Mutational analysis of a nanobody against an Erythrobacteraceae peptidase domain-containing protein

The starting design was a 114-residue nanobody modelled against the strands of a peptidase S24/S26A/S26B/S26C domain-containing protein from Erythrobacteraceae, possibly represented by a single domain. All structures and binding outcomes were computational predictions, not experimental measurements.

Target sequence: MFGFSISRVRGTSLAPQLPHGSIVLFRRRKGLARGDIVLVDHPELGRIVRKITTVGRRGNVYLAGMARDETSEEPSSRIARELVRGVKFGKLF

Starting nanobody: QVQLVESGGGLVQAGGSLRLSCAASGSISSFSFLGWYRQAPGKQRELVAAIVSGIGTIYADSVKGRFTLSRDNAKNTVYLQMNSLKPEDTAVYYCNVINSRIYWGQGTQVTVSS

A model of the two together, with the target as the first chain:
Amino acid sequence: MFGFSISRVRGTSLAPQLPHGSIVLFRRRKGLARGDIVLVDHPELGRIVRKITTVGRRGNVYLAGMARDETSEEPSSRIARELVRGVKFGKLF
Amino acid sequence: QVQLVESGGGLVQAGGSLRLSCAASGSISSFSFLGWYRQAPGKQRELVAAIVSGIGTIYADSVKGRFTLSRDNAKNTVYLQMNSLKPEDTAVYYCNVINSRIYWGQGTQVTVSS
Repeated sequence: MFGFSISRVRGTSLAPQLPHGSIVLFRRRKGLARGDIVLVDHPELGRIVRKITTVGRRGNVYLAGMARDETSEEPSSRIARELVRGVKFGKLF
Repeated sequence: QVQLVESGGGLVQAGGSLRLSCAASGSISSFSFLGWYRQAPGKQRELVAAIVSGIGTIYADSVKGRFTLSRDNAKNTVYLQMNSLKPEDTAVYYCNVINSRIYWGQGTQVTVSS
């Protein structure tokens, strides 16, 4: 039985489906796909909730609501798959 | 496996108080989510209050200042103190806890008469 993780959504990038302040339940899942809403341990931003826009060939995923540009000051939209903690299982609040 | 038994519901006049209890058959100290939902006829089930690991205690706006959620880990029980009850609080109240699985109680009726 896989464990669950719970997190609050911050910001408006997932509105209106998941407004700022939503509490979401996540479950670990091996398969990741475009459109999945995921909980991520982002190296710069900490634990965040975002939608996957692309699943890359080398096991990376790309997150909506962030710059894909690798110029210095914006957090990367590219995340190693291992940093994905889970996929949205349900909205709790 | 964990069983949840709700109690404390009933009929009460507007302005009154009730205390709901949710007794678990096992330890609640490690749960990620301990809370209450309610569902009135013809409406969607809605969160009332929850203790959420890593976040804290949250309340629906409609109950803030009137309801207080608490827990007693020694008794494996979650409590919802409901004060200043309104007819709009009439619903079936369900206990919900989450760890590696999601557990629901069978519900307890709360009816607030005007």

Numbering is sequential along each chain, not by an antibody scheme. The interface was largely hydrophobic. CDR1 residue F33 lay against target I6 and L92. In CDR2, V52 met target I6, I55 met target S7, R8 and I23, and I58 met target I23 and F93. In CDR3, I98 contacted target F4, L25 and L92, and I102 contacted target F4 and F89. Framework L47 rested on target F93, and Y37 hydrogen-bonded to the target backbone at L92.

All mutations were in the nanobody. Each mutant was made from and compared with the best design so far, termed the reference.

1. V52K and Y59I changed CDR2 residues that contacted target I6 and grazed target F93, respectively. The pair was predicted to be strongly deleterious, and no reliable complex was obtained. A charge beside the nonpolar target I6 may have been costly, although Y59I could also have contributed.

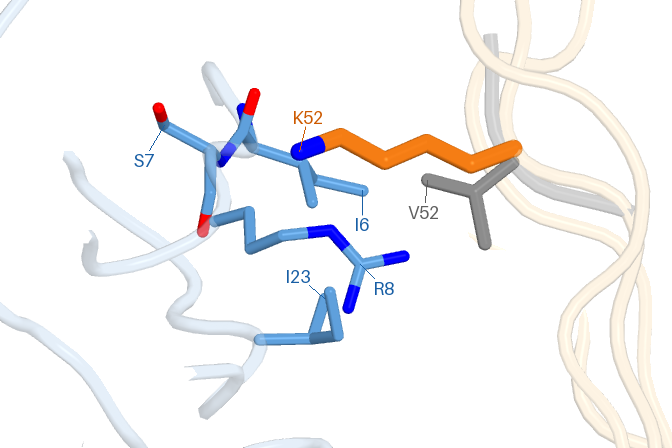
V52K overlaid on the reference pose near target I6, S7, R8 and I23, with the old side chain gray, the new one orange and target residues blue. Dashes in these pictures mark polar contacts in a single prediction; some don't hold up in repeat predictions, and the text doesn't count them.

2. F33I replaced the ring lying against target I6 and L92, and N99V a residue only brushing target F4. This mutant was predicted to be severely damaging and could not be placed with confidence. Isoleucine, branched close to the backbone, may have fitted the ring's space poorly, but its effect was not isolated.

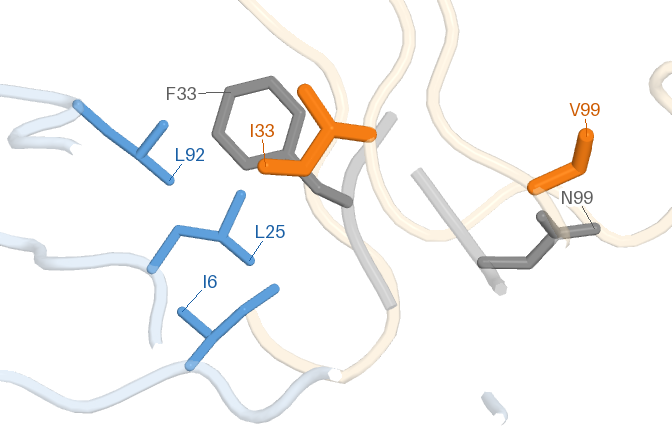
F33I and N99V with target I6, L25 and L92.

3. V52I enlarged the side chain on target I6, and I58K put a charge in place of the one on target I23 and F93. Together they were predicted to be beneficial, and this mutant became the reference. I52 reached target I6, I23 and F93, plausibly filling the hydrophobic surface better. K58 kept its predecessor's contacts, presumably through its aliphatic stem, despite the like charge of target R8 nearby. Nanobody I102 lost target F89. Neither mutation could be credited separately.

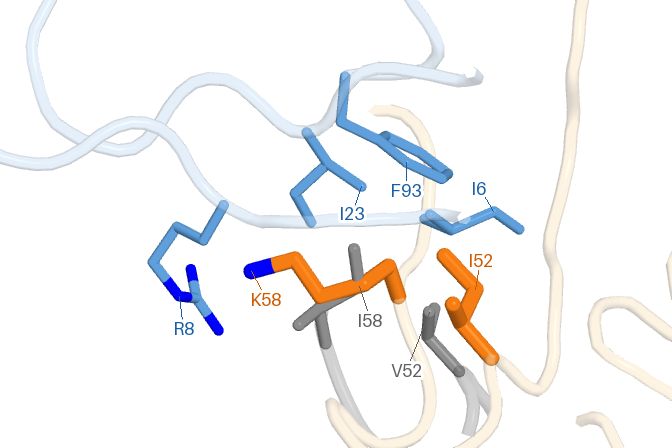
I58K and V52I with target I6, R8, I23 and F93.

4. S32F, N99W and I102Q altered residues that skimmed target I6, skimmed target F4 and rested on target F4, respectively. The combination was predicted to be deleterious. F32 spread over target F4, S5 and I6, but W99 remained peripheral and nanobody I52 lost target I23. Q102 still met target F4, where a polar amide may have offset any gain.

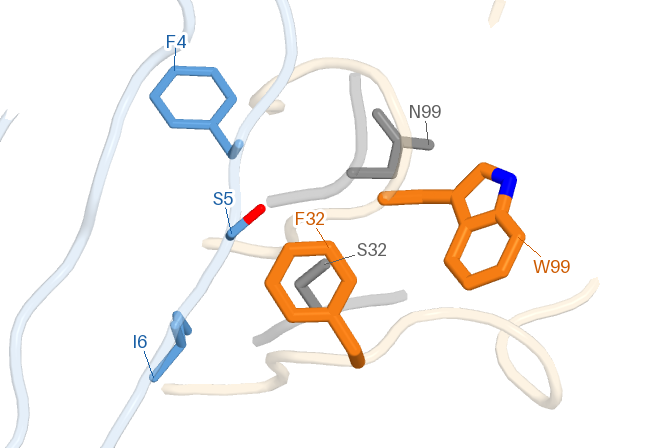
S32F and N99W with target F4, S5 and I6.

5. S100R changed a CDR3 residue in faint contact with target F2, G3 and F4. It was predicted to be neutral and was not retained. R100 formed a main-chain hydrogen bond with the backbone of target G3, an interaction that does not require an arginine side chain.

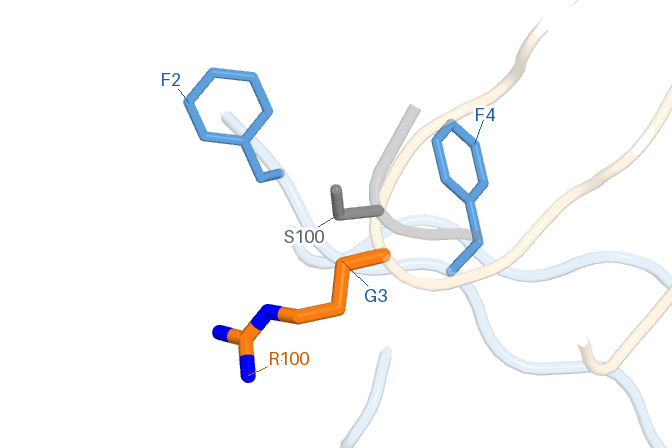
S100R with target F2, G3 and F4.

6. K58R was made at the contact with target I23 and F93, alongside N99Y and I102L, respectively near and against target F4. The set was predicted to be tolerated, without displacing the reference. R58 kept the same neighbours, including the like-charged target R8, Y99 stayed marginal, and L102 met target F4 and F89. Largely conserved chemistry at the contacting positions probably explained the similar result.

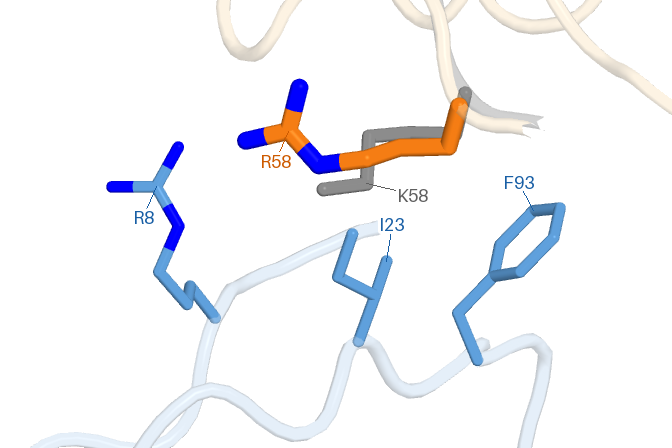
K58R with target R8, I23 and F93.

7. S32R changed a residue grazing target I6, I52G removed the side chain on target I6, I23 and F93, and I98P replaced the one on target F4 and L25. A strongly damaging effect was predicted, with no dependable binding mode. Lost hydrophobic contact, a new charge or proline's backbone constraint could each have been responsible.

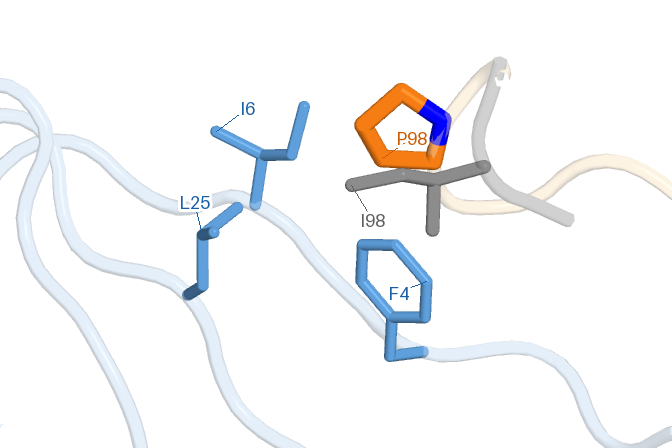
I98P with target F4, I6 and L25.

8. A50F, K58V and Y59E all bordered target F93: A50 lay against it, K58 contacted it and target I23, and Y59 brushed it. The mutant was predicted to be highly deleterious, and its position on the target was uncertain. A large ring at 50 may have crowded target F93, although the other mutations confounded this reading.

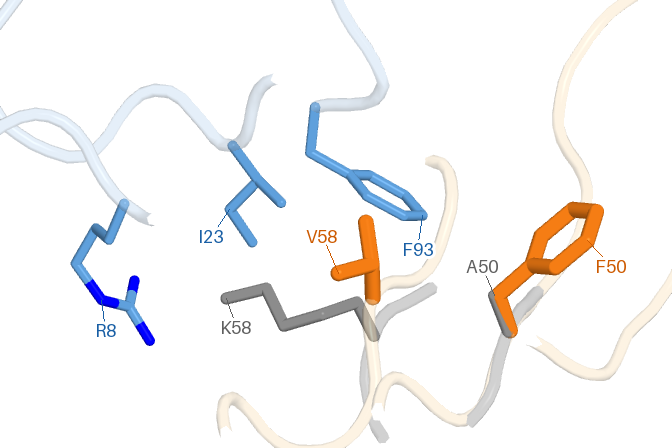
K58V and A50F overlaid on the reference pose near target R8, I23 and F93.

9. A50L alone enlarged the methyl group resting on target F93. This single mutation was predicted to be severely deleterious, leaving no credible complex. As leucine is also nonpolar, size was the likely cause, consistent with the A50F mutant.

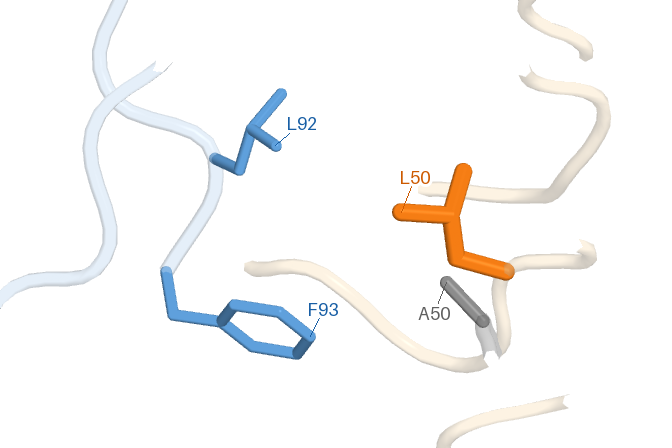
A50L with target L92 and F93.

10. I55E replaced a residue contacting target I23, and Y59I one at the edge of target F93. The two were predicted to be highly damaging, and no trustworthy pose emerged. Glutamate may have been ill suited to the nonpolar target I23, but Y59I, shared with mutant 1, was also a possible cause.

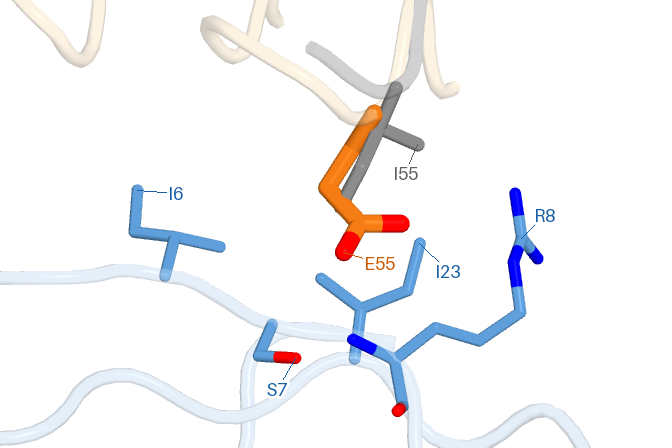
I55E overlaid on the reference pose near target I6, S7, R8 and I23.

11. K58V shortened the side chain on target I23 and F93, S100E changed the residue skirting target F2, G3 and F4, and I102S shrank the one on target F4. The net effect was predicted to be damaging. V58 and S102 kept those partners, and E100 met target F2 and made a backbone hydrogen bond with target F4, but nanobody I52 lost target F93. Thinner hydrophobic coverage may have outweighed both the new bond and the removal of a like charge near target R8.

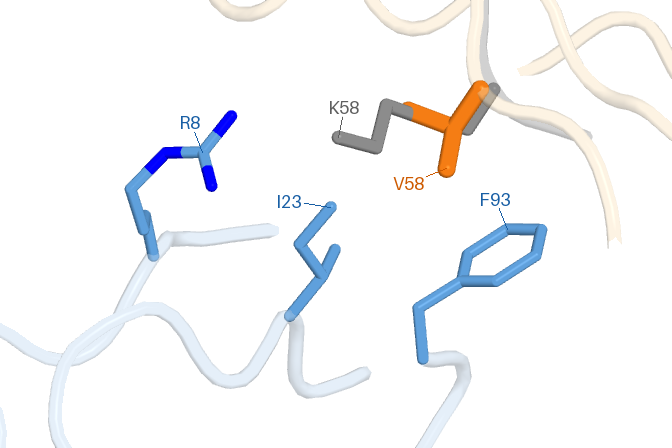
K58V with target R8, I23 and F93.

12. R101N altered a CDR3 residue that scarcely reached target F4. The change was predicted to be neutral and was not carried forward. N101 was equally peripheral, suggesting that this side chain contributed little.

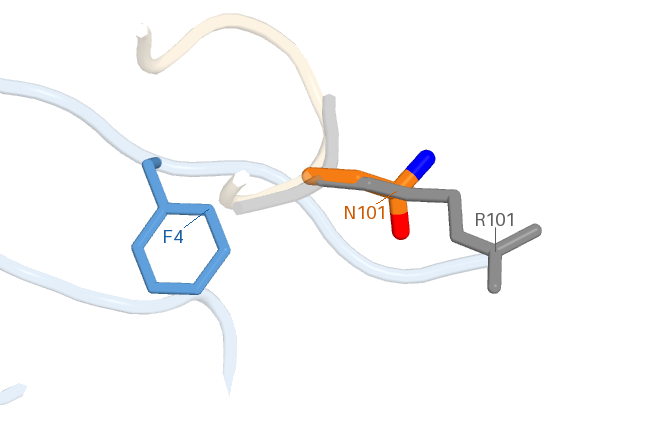
R101N with target F4.

13. I52F placed a ring at the contact with target I6, I23 and F93, while I55L reshaped the side chain on target I23. This pairing was predicted to be strongly deleterious. F52 added target L92 and nanobody S32 gained target I6, but L55 moved from target I23 to S7, and nanobody L47 lost target L92. The ring may have been too bulky to let its neighbours seat properly, or leucine a poor fit at 55.

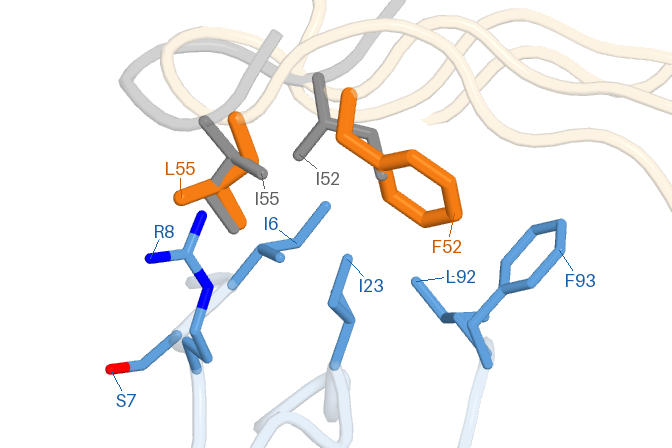
I52F and I55L with target I6, S7, R8, I23, L92 and F93.

14. Y59S and N99L changed residues on the fringes of target F93 and F4, respectively. They were predicted to be deleterious. Both new residues remained marginal, so the contacts did not explain the decline.

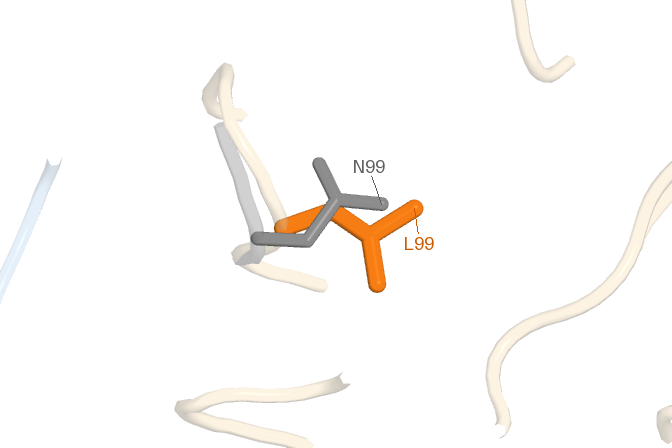
N99L, with no target residue close enough to be drawn.

15. I52V and K58I restored the starting residues at positions covering target I6, I23 and F93, and I102V shortened the side chain on target F4. The mutant was predicted to be severely damaging and lacked a reliable pose. It differed from the starting design only by I102V, yet serine and glutamine at 102 had allowed a complex to be modelled. Losing the gain of mutant 3 probably contributed, but the severity was unexplained.

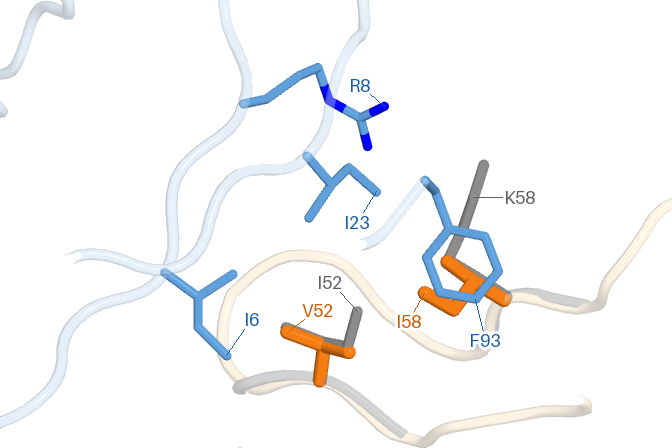
K58I and I52V overlaid on the reference pose near target I6, R8, I23 and F93.

16. I52F, at the contact with target I6, I23 and F93, was combined with I55V, which trimmed the residue on target I23, and I98V, which trimmed that on target F4 and L25. The prediction was strongly deleterious, with no convincing placement. Together with mutant 13, this suggested crowding at 52, although shortening either isoleucine might also have mattered.

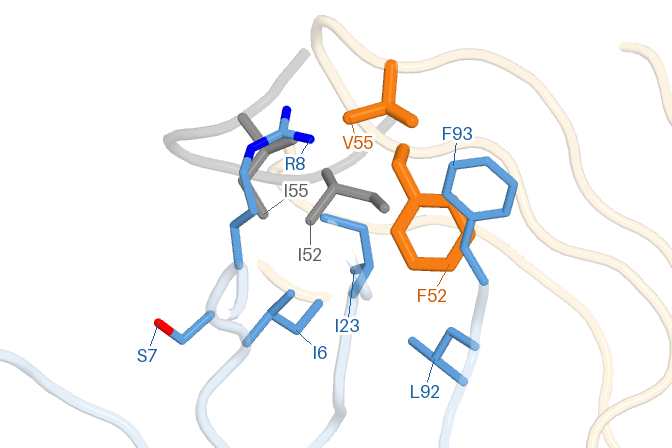
I52F and I55V with target I6, S7, R8, I23, L92 and F93.

17. F33L replaced the ring on target I6 and L92, S100R the serine skimming target F2, G3 and F4, and I102M the isoleucine on target F4. The three were predicted to be advantageous and formed the new reference. L33 retained only target I6, M102 stayed on target F4, and R100 made backbone hydrogen bonds with target G3 and F4. Nanobody S32 gained target I6, and R101 gained target F2. Because S100R alone had been neutral, the gain probably required F33L, I102M or both, perhaps by letting the loops settle closer.

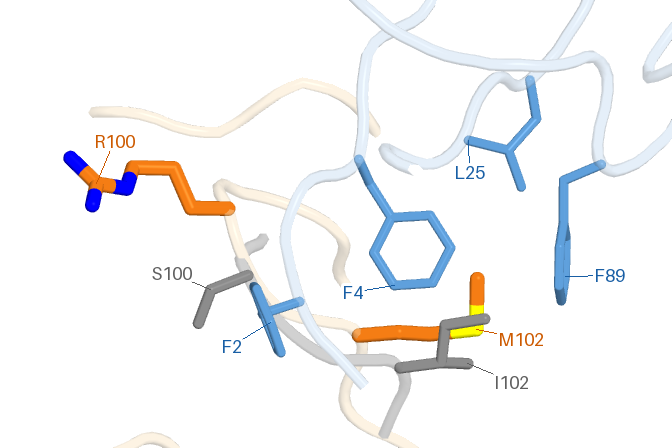
S100R and I102M with target F2, F4, L25 and F89.

18. S32L enlarged the small polar residue now resting on target I6. It was predicted to be beneficial and was retained. L32 covered target F4, S5 and I6, and nanobody L33 regained target L92, although I52 lost target I23 and R100 lost its bond to target F4. Added nonpolar coverage was the likely reason. Phenylalanine had reached the same residues in mutant 4, where its shape or the accompanying mutations may have prevented a gain.

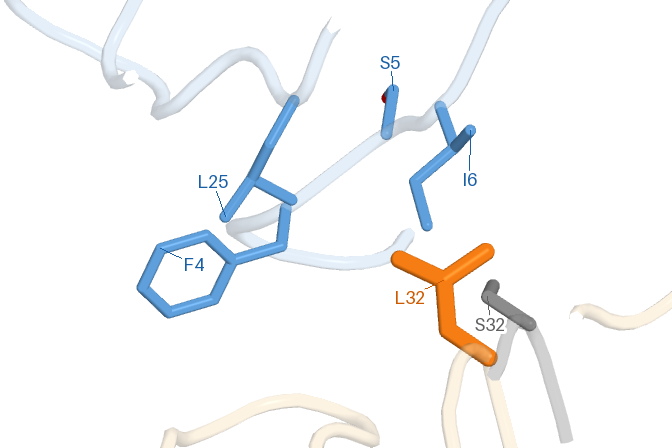
S32L with target F4, S5, I6 and L25.

Mutant 18 was the best design overall, carrying S32L, F33L, V52I, I58K, S100R and I102M. Its interface was modelled with confidence, and its predicted binding was far better than that of the starting design.

Final nanobody: QVQLVESGGGLVQAGGSLRLSCAASGSISSFLLLGWYRQAPGKQRELVAAIISGIGTKYADSVKGRFTLSRDNAKNTVYLQMNSLKPEDTAVYYCNVINRRMYWGQGTQVTVSS

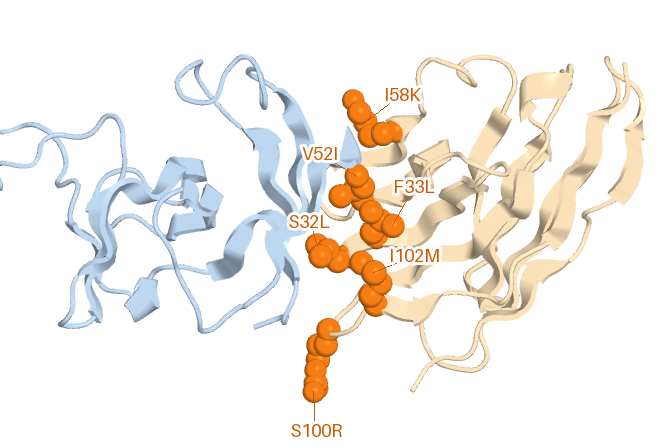
The final complex, with the target pale blue, the nanobody pale orange and side chains differing from the start as orange spheres.

Overall, the predictions favored well-fitted aliphatic side chains across target F4, I6, I23, L25, L92 and F93. Nanobody L32 and L33 covered target F4 to I6 and L92, while I98 and M102 lay on target F4, with I98 also reaching target L25. Around target F93, the preferred arrangement was L47, a small alanine at 50 and isoleucine at 52. I55 and a long side chain at 58 met target I23, with lysine or arginine accommodated at 58 despite target R8. The evidence from single mutations supported leucine at 32, argued against bulk at 50, and indicated latitude at 100 and 101.

Combined mutations gave weaker grounds for avoiding glycine, lysine or phenylalanine at 52, polar residues at 102, and replacement of I55, Y59 or I98. Larger residues at 99 added no contact. The predictions favored nonpolar coverage where there was room for it, and additional contacts alone did not ensure a better design.